# Refining a minibinder against a bacterial cupin

The target was a bacterial protein containing a cupin type-2 domain, and the binder was a helical minibinder of 85 residues.

Target sequence: MTNEAWVMREKDAEVIERPALRLLADGEHTGGLLGANRLSLRPGEPGTKPHYHRKSAEAFYVLDGALRMLVGAETITVERGGYVVIPSGVRHAFAAPPEIAADVLITLAPGVDRFGYFRVLPEILRGNVAPEEVERLHERYDVHFVDAPEWDSPQPAP

Starting binder sequence: MSERRLFVELGYILREAQRLARELGRPLPFSPEQRAILEAILRARGYSERSARRRVERFERMAPRRQARALQRLWFSVALEYIIS

The two are predicted to dock like this:
Amino acid sequence: MTNEAWVMREKDAEVIERPALRLLADGEHTGGLLGANRLSLRPGEPGTKPHYHRKSAEAFYVLDGALRMLVGAETITVERGGYVVIPSGVRHAFAAPPEIAADVLITLAPGVDRFGYFRVLPEILRGNVAPEEVERLHERYDVHFVDAPEWDSPQPAP
Amino acid sequence: MSERRLFVELGYILREAQRLARELGRPLPFSPEQRAILEAILRARGYSERSARRRVERFERMAPRRQARALQRLWFSVALEYIIS
């Protein structure tokens, strides 16, 4: 474990354009204690389908706009300044509301090294990564998708 | 079939369509199973049963490069929901 603070200024953070992520701290930077990234969603843009983590709690701090979330069996909307901690094992999903953008600080504790995963996302989205490799990545990064019929998926544009 | 399995199967459909377009200059003719998978994905995304069927029929008749791009756009929209946690 390092005895030095990890400092990341926003202007220096690596940017993934889609999904719009700013990479702030990886597990290795914090001795595995936490990781953190900033996510920006356009109005109505999906975040992630219902899932849970076995190892980590996940915290959401809404920096601007609002975030629509599934938490367990309940759907909530959390506005700017709101803070939500999802314990390990608890089903959750999120998206930007239909008419409001979401700008969110997302933290995992304990942290999992995720920068390598985020860097491969553009290739996954292009369809250049085999589906079985995508499945291995989800398993490796402790993301376990579940059905939640009460959660609506965003509609495609006309 | 679960939504996760549909996502995986869409990936295989896309890769085959890309391969045929690149290697043979031909579109992928959808098998009955592939058609059902694509219709289920579109219905999960809000299309009616009839609209989903019509859109899959349209995909099937596209020129190879256009078909691969249309499938890639569908893949992108689905995959985006499975890659952030």
């Amino acid at each position: 474990m390092t005895n030095e603070a990890w400092v990341m200024r926003e202007k220096d953070a690596e940017v993934i354009e889609r999904p719009a992520l700013r990479l702030l701290a990886d597990g290795e930077h914090t001795g595995g204690l936490l990781g953190a990234n900033r996510l920006s969603l356009r109005p109505g843009e999906p975040g992630t389908k219902p899932h849970y983590h076995r190892k980590s709690a996940e915290a959401f701090y809404v920096l601007d706009g609002a975030l629509r979330m599934l938490v367990g069996a309940e759907t909530i909307t959390v506005e700017r300044g709101g803070y939500v901690v999802i314990p390990s094992g608890v089903r959750h999903a999120f998206a930007a509301p239909p008419e409001i953008a979401a700008d969110v600080l997302i933290t995992l504790a304990p942290g999992v090294d995720r920068f390598g995963y985020f860097r491969v996302l553009p290739e996954i989205l292009r369809g250049n990564v085999a589906p079985e490799e995508v499945e291995r990545l989800h398993e490796r990064y402790d993301v376990h998708f579940v059905d939640a019929p009460e959660w609506d998926s965003p509609q495609p544009a006309p | 079939m679960s939504e996760r399995r549909l996502f995986v199967e869409l990936g295989y459909i896309l890769r085959e369509a890309q391969r045929l377009a690149r290697e043979l200059g031909r579109p992928l003719p959808f098998s009955p199973e592939q058609r059902a998978i694509l219709e289920a994905i579109l219905r999960a995304r809000g299309y009616s049963e009839r609209s989903a069927r019509r859109r899959v029929e349209r995909f099937e008749r596209m020129a190879p490069r256009r078909q691969a791009r249309a499938l890639q756009r569908l893949w992108f929209s689905v995959a985006l929901e499975y890659i952030i946690s």

All structures and outcomes here were computed, and none was measured at the bench.

The site spanned a helical stretch of the target, around Leu125 to His138, and neighboring loops and strands carrying Pro19, Lys49, His51 and Phe145. The binder met it with helix 1, helix 4 and the C-terminal tail. Each variant was built from the current lead, initially the starting binder, and compared with it.

## 1. E3K and L80V

Our model suggested that E3K with L80V hindered recognition of the target. Binder Glu3 had formed a salt bridge with target Lys49, while Leu80 in helix 4 had rested against target Arg18, Pro19 and Leu125. The variant could not be placed reliably, so its contacts were unknown. Charge repulsion from Lys49 or valine's shorter reach may have contributed. The starting binder remained the lead.

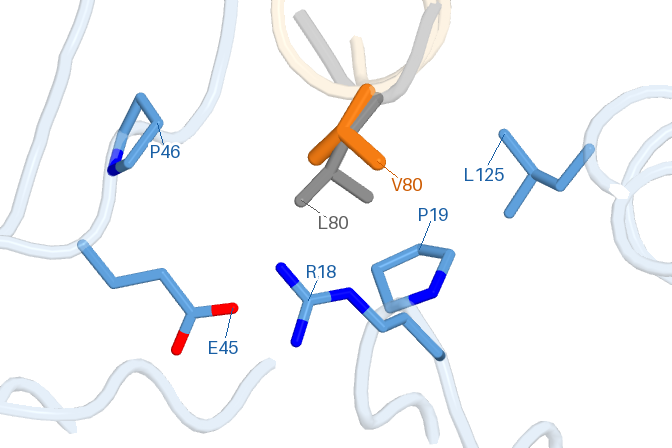
L80V near target Arg18, Pro19 and Leu125, with the old side chain in gray, the new one in orange and target residues in blue. Throughout, dashed lines are the polar contacts of just the one model drawn; the text follows the consensus of the predictions, so the two can differ.

## 2. I84G

I84G was predicted to be favorable for binding. In the binder's tail, Ile84 had touched target Pro19 and Leu39. Glycine gave up those contacts but formed backbone hydrogen bonds with target Thr48 and Arg114, and binder Glu81 and Ser85 gained backbone bonds to target Thr48 and His51, respectively. Glycine's flexibility probably let the tail settle against these polar groups. This variant became the current lead.

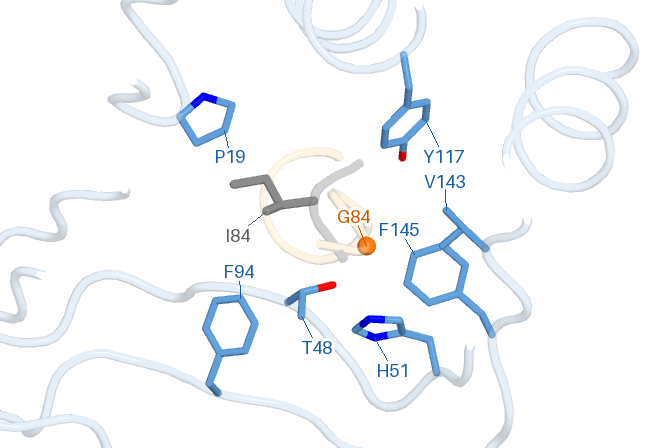
I84G among target Pro19, Thr48, His51 and Tyr117.

## 3. E3N and R4Y

With E3N and R4Y, predicted binding came out far stronger than for the current lead. In binder helix 1, Glu3 had paired with target Lys49 but sat near the like charge of Asp147. Neutral Asn3 instead hydrogen-bonded to Asp147. Tyr4 kept the arginine's hydrogen bond to target His138 and its contact with Phe145, and also laid its ring against Glu135 and His138. Relieved repulsion and broader packing could both have helped, and both mutations were carried forward.

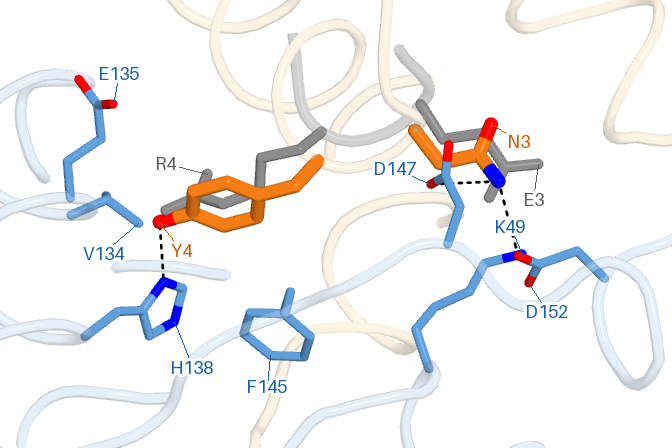
E3N and R4Y beside target Glu135, His138, Phe145 and Asp147.

## 4. Y82F

In silico, Y82F did not appreciably alter affinity. Like the tyrosine, Phe82 in the binder's tail lay against target Lys49 and Phe145 and made a backbone hydrogen bond with His138. The hydroxyl therefore appeared dispensable. The lead kept Tyr82.

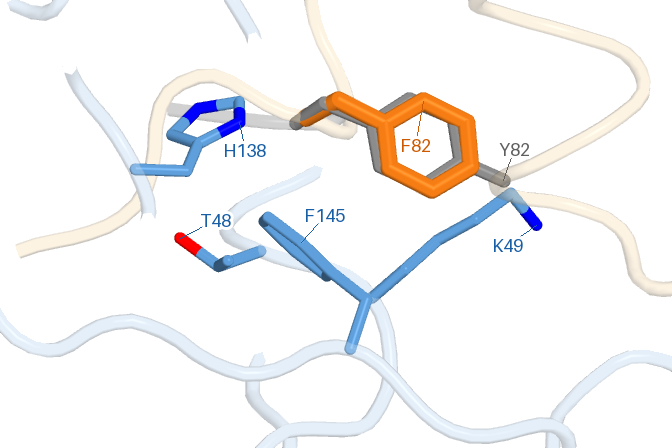
Y82F near target Lys49, His138 and Phe145.

## 5. Y4R and R43L

For Y4R with R43L, the predicted consequence for complex formation was a large loss. Back at binder position 4, arginine formed a salt bridge with target Glu135 and still reached His138 and Phe145, but lacked the ring's packing against Glu135 and His138. In helix 2, Arg43 had made no lasting contact, and leucine only grazed target Pro154. The result suggested that the ring was worth more than the salt bridge, although R43L may have shared the blame. Neither mutation was kept.

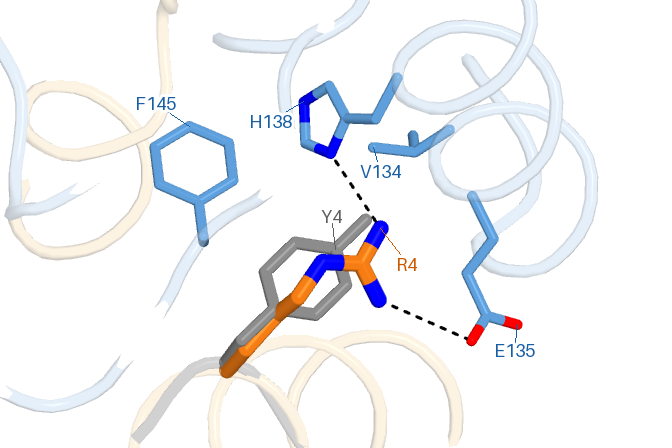
Y4R beside target Glu135, His138 and Phe145.

## 6. Y82Q

Introducing Y82Q into the binder decreased its predicted affinity. Gln82 retained the backbone bond to target His138 and the contact with Phe145, but no longer lay against Lys49. Since phenylalanine had been tolerated, the position seemed to need an aromatic ring broad enough to span Lys49 and Phe145. Tyr82 stayed.

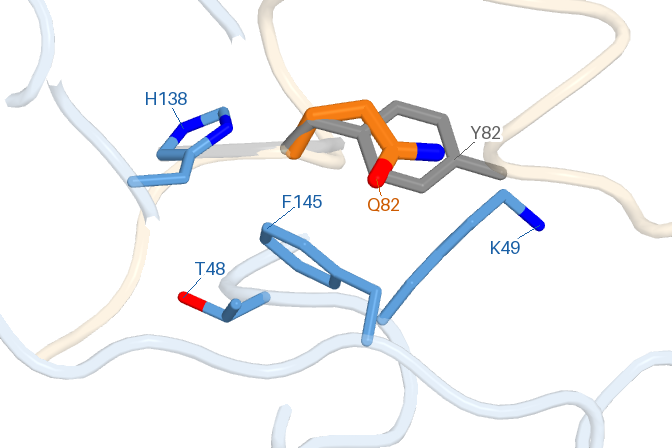
Y82Q near target Lys49, His138 and Phe145.

## 7. R15V

Our model suggested that R15V had little effect on recognition. Arg15 in binder helix 1 had touched target Pro131 and formed a salt bridge with Glu132, and valine kept only the proline contact. The ion pair apparently added little, as is common where water competes for the charges. The current lead was unchanged.

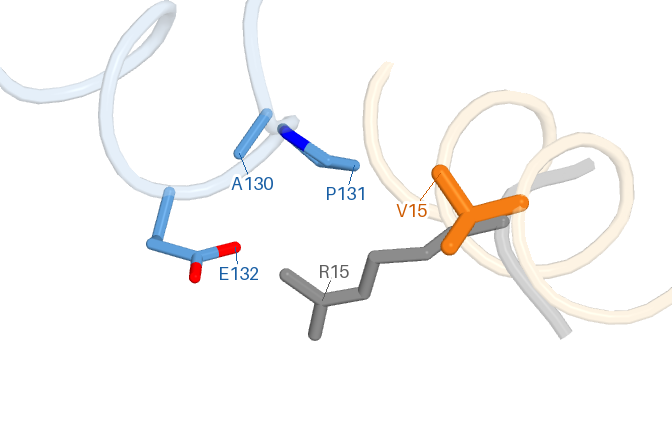
R15V next to target Pro131 and Glu132.

## 8. G11F and R15M

G11F with R15M was predicted to be highly unfavorable for binding. Gly11 in binder helix 1 had only brushed target Pro131, whereas phenylalanine pressed against Gly127, Val129, Ala130 and Pro131. Met15 kept the Pro131 contact and lost the Glu132 salt bridge, just as valine had without penalty. Suspicion thus fell on Phe11, whose added contacts may have reflected crowding, though it was never tested alone. Both mutations were dropped.

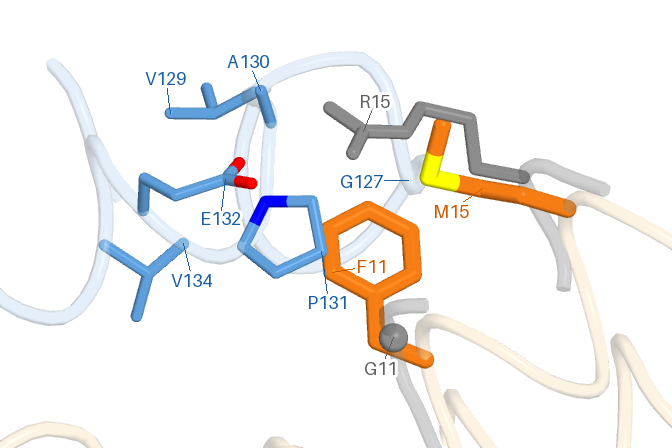
G11F and R15M along target Gly127, Val129, Ala130, Pro131 and Glu132.

## 9. S2T and L80E

With S2T and L80E, predicted binding came out about equal to that of the current lead. Near the binder's N-terminus, Thr2 made fuller contact with target Asp147 than serine had. Glu80 exchanged leucine's packing against target Arg18 and Leu125 for a salt bridge with Arg18 and contact with Pro46. The new interactions may have offset the lost ones. Neither mutation was adopted.

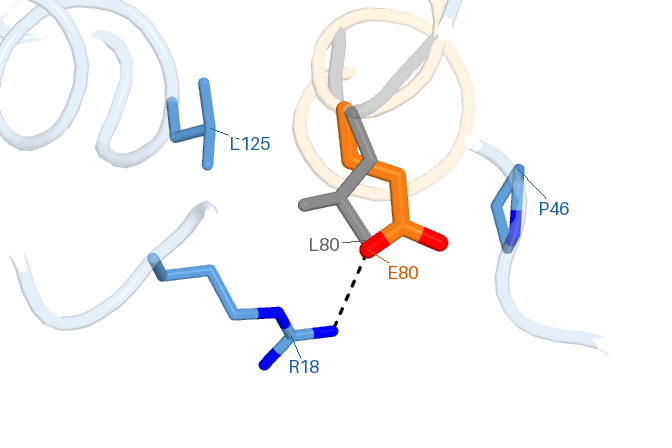
L80E among target Arg18, Pro46 and Leu125.

## 10. A44L

In silico, A44L left affinity essentially where it was. Ala44 in binder helix 2 had skimmed target Ser153, and leucine made only glancing contact with Asp152, Ser153 and Pro154. It probably buried too little surface to matter, and the lead kept alanine.

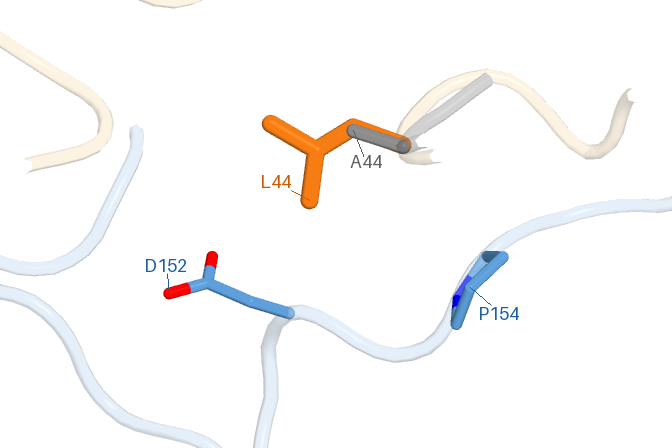
A44L near target Asp152 and Pro154.

## 11. Q18R and S85F

For Q18R with S85F, the predicted consequence for complex formation was a gain. Binder Ser85 had offered just a backbone hydrogen bond to target His51. Phe85 kept it, added one to His53, and filled a largely hydrophobic pocket lined by target Pro19, Leu21, Leu39, Thr48, Phe94, Ile106 and Phe118.

In binder helix 1, Gln18 had made no persistent contact, whereas arginine hydrogen-bonded to the backbone of target Arg126 and Gly127. Burying the ring was a plausible source of the gain, but the arginine's share could not be separated. Both mutations entered the current lead.

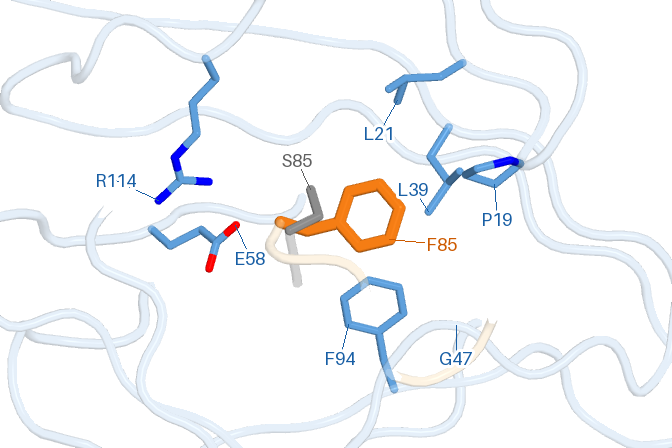
S85F surrounded by target Pro19, Leu21, Leu39 and Phe94.

## 12. R15K and Q72H

Introducing R15K and Q72H left predicted affinity about the same. Binder Lys15 lost the salt bridge to target Glu132 and only brushed Ala130 and Pro131, again suggesting that this ion pair was expendable. In helix 4, His72 preserved glutamine's hydrogen bond to the backbone of target Leu125 and its contact with Arg126, adding a bond to the Arg126 backbone. Either polar side chain seemed adequate there, and the lead was retained.

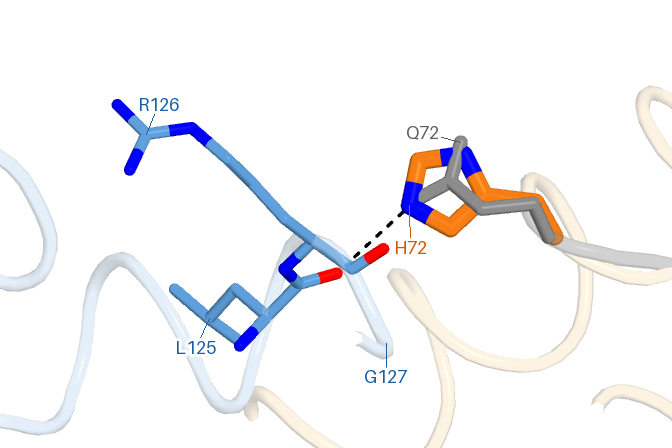
Q72H beside target Leu125, Arg126 and Gly127.

## 13. R5A

Our model suggested that R5A made little difference to recognition. Arg5 in binder helix 1 had formed a salt bridge with target Glu135, while alanine made no regular contact. This charge pair also appeared to contribute little. The lead kept Arg5.

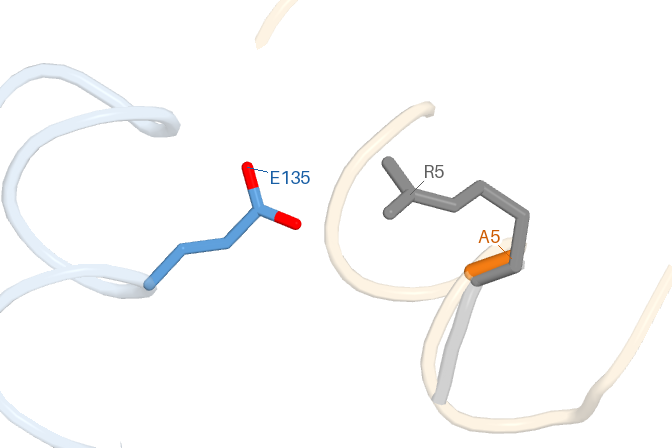
R5A opposite target Glu135.

## 14. R18W and E81L

R18W with E81L was predicted to be unfavorable for binding. At binder position 18, tryptophan lost the hydrogen bonds to the backbone of target Arg126 and Gly127 and found no stable partner. At the end of helix 4, Leu81 still touched target Pro46 and Lys49 and kept the backbone pairing with Lys49, but lost glutamate's salt bridge to it and the backbone bond to Thr48. Either set of lost polar contacts could have explained the decline. Both mutations were discarded.

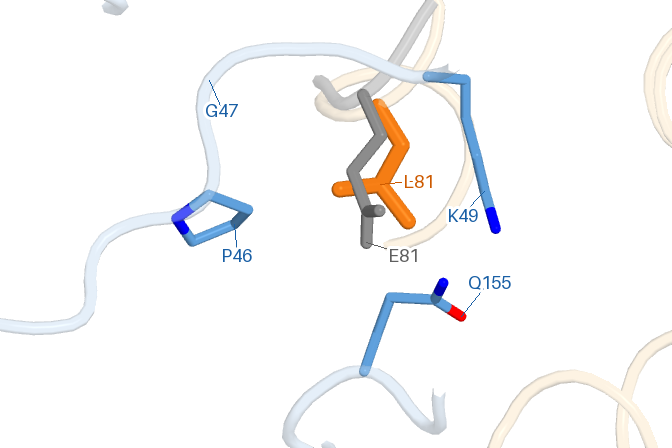
E81L near target Pro46, Gly47 and Lys49.

## 15. A44F

With A44F, predicted binding came out level with the current lead. Binder Ala44 had lightly touched target Pro154, whereas phenylalanine reached Lys49. Elsewhere, binder Phe85 lost its backbone bond to target His51. As with leucine, extra bulk at this peripheral position brought no evident benefit, and alanine stayed.

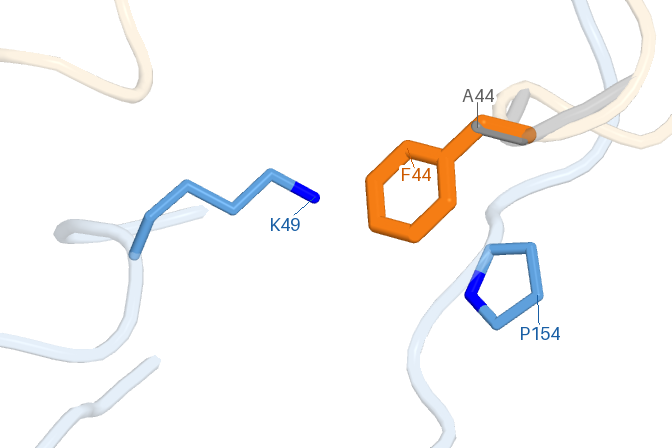
A44F near target Lys49 and Pro154.

## 16. R5Q and L80A

In silico, R5Q with L80A lowered affinity sharply. Binder Gln5 lost the salt bridge to target Glu135, a loss already tolerated with alanine. Ala80 left target Arg18 and Leu125 for Thr48 and the Lys49 backbone, and the whole binder shifted: Asn3 parted from target Asp147, and Tyr4 met target Ile124 and Pro131. L80A was the likelier cause, though it was not isolated. Leucine and glutamate could both reach target Arg18, so a longer side chain may have steadied the pose. Neither mutation was kept.

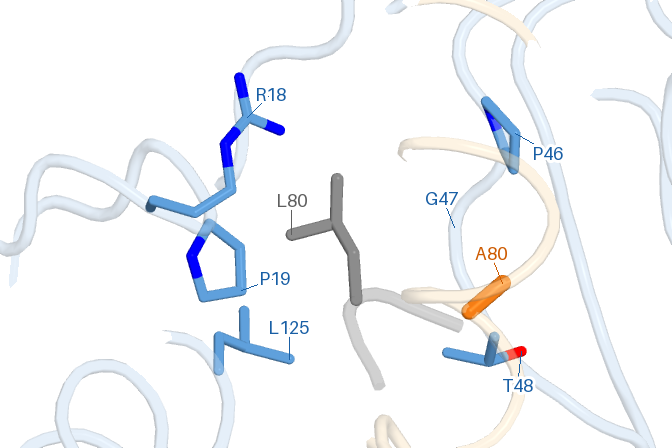
L80A among target Arg18, Pro46, Thr48 and Leu125.

## The resulting design

The best design was variant 11, carrying E3N, R4Y, Q18R, I84G and S85F. It was predicted to bind far better than the starting binder, with a confidently modelled interface.

Final binder sequence: MSNYRLFVELGYILREARRLARELGRPLPFSPEQRAILEAILRARGYSERSARRRVERFERMAPRRQARALQRLWFSVALEYIGF

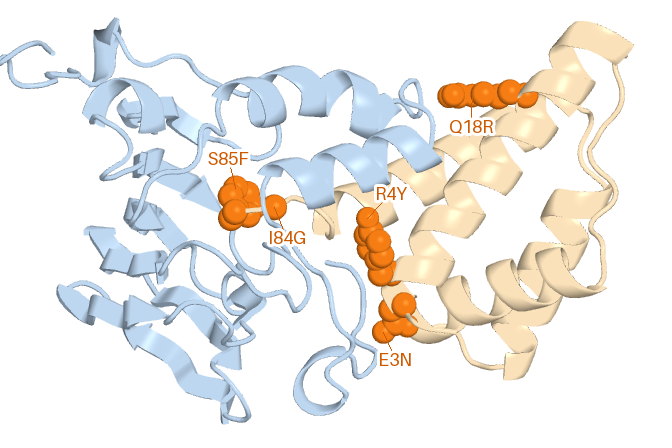
The final complex, with the target in pale blue, the binder in pale orange and side chains that differ from the start as orange spheres.

## What the predictions favor for this target

In the binder's tail, the predictions favored an aromatic ring at 82 against target Lys49 and Phe145, glycine at 84, and phenylalanine at 85 in the pocket around target Leu21, Leu39 and Phe94. In helix 1, they favored a neutral hydrogen-bonding residue at 3 facing target Asp147, tyrosine at 4 against target His138 and Phe145, and arginine at 18 reaching the target backbone. In helix 4, they favored a longer side chain at 80 and glutamate at 81 beside target Lys49. Apart from positions 82 and 84, these preferences rested on paired mutations.

Binder positions 5, 15, 44 and 72 tolerated change without a predicted gain. The choices to avoid were glutamine at 82 and, less certainly, a bulky residue at 11, a short one at 80, lysine at 3, arginine at 4, and hydrophobic replacements at 18 and 81.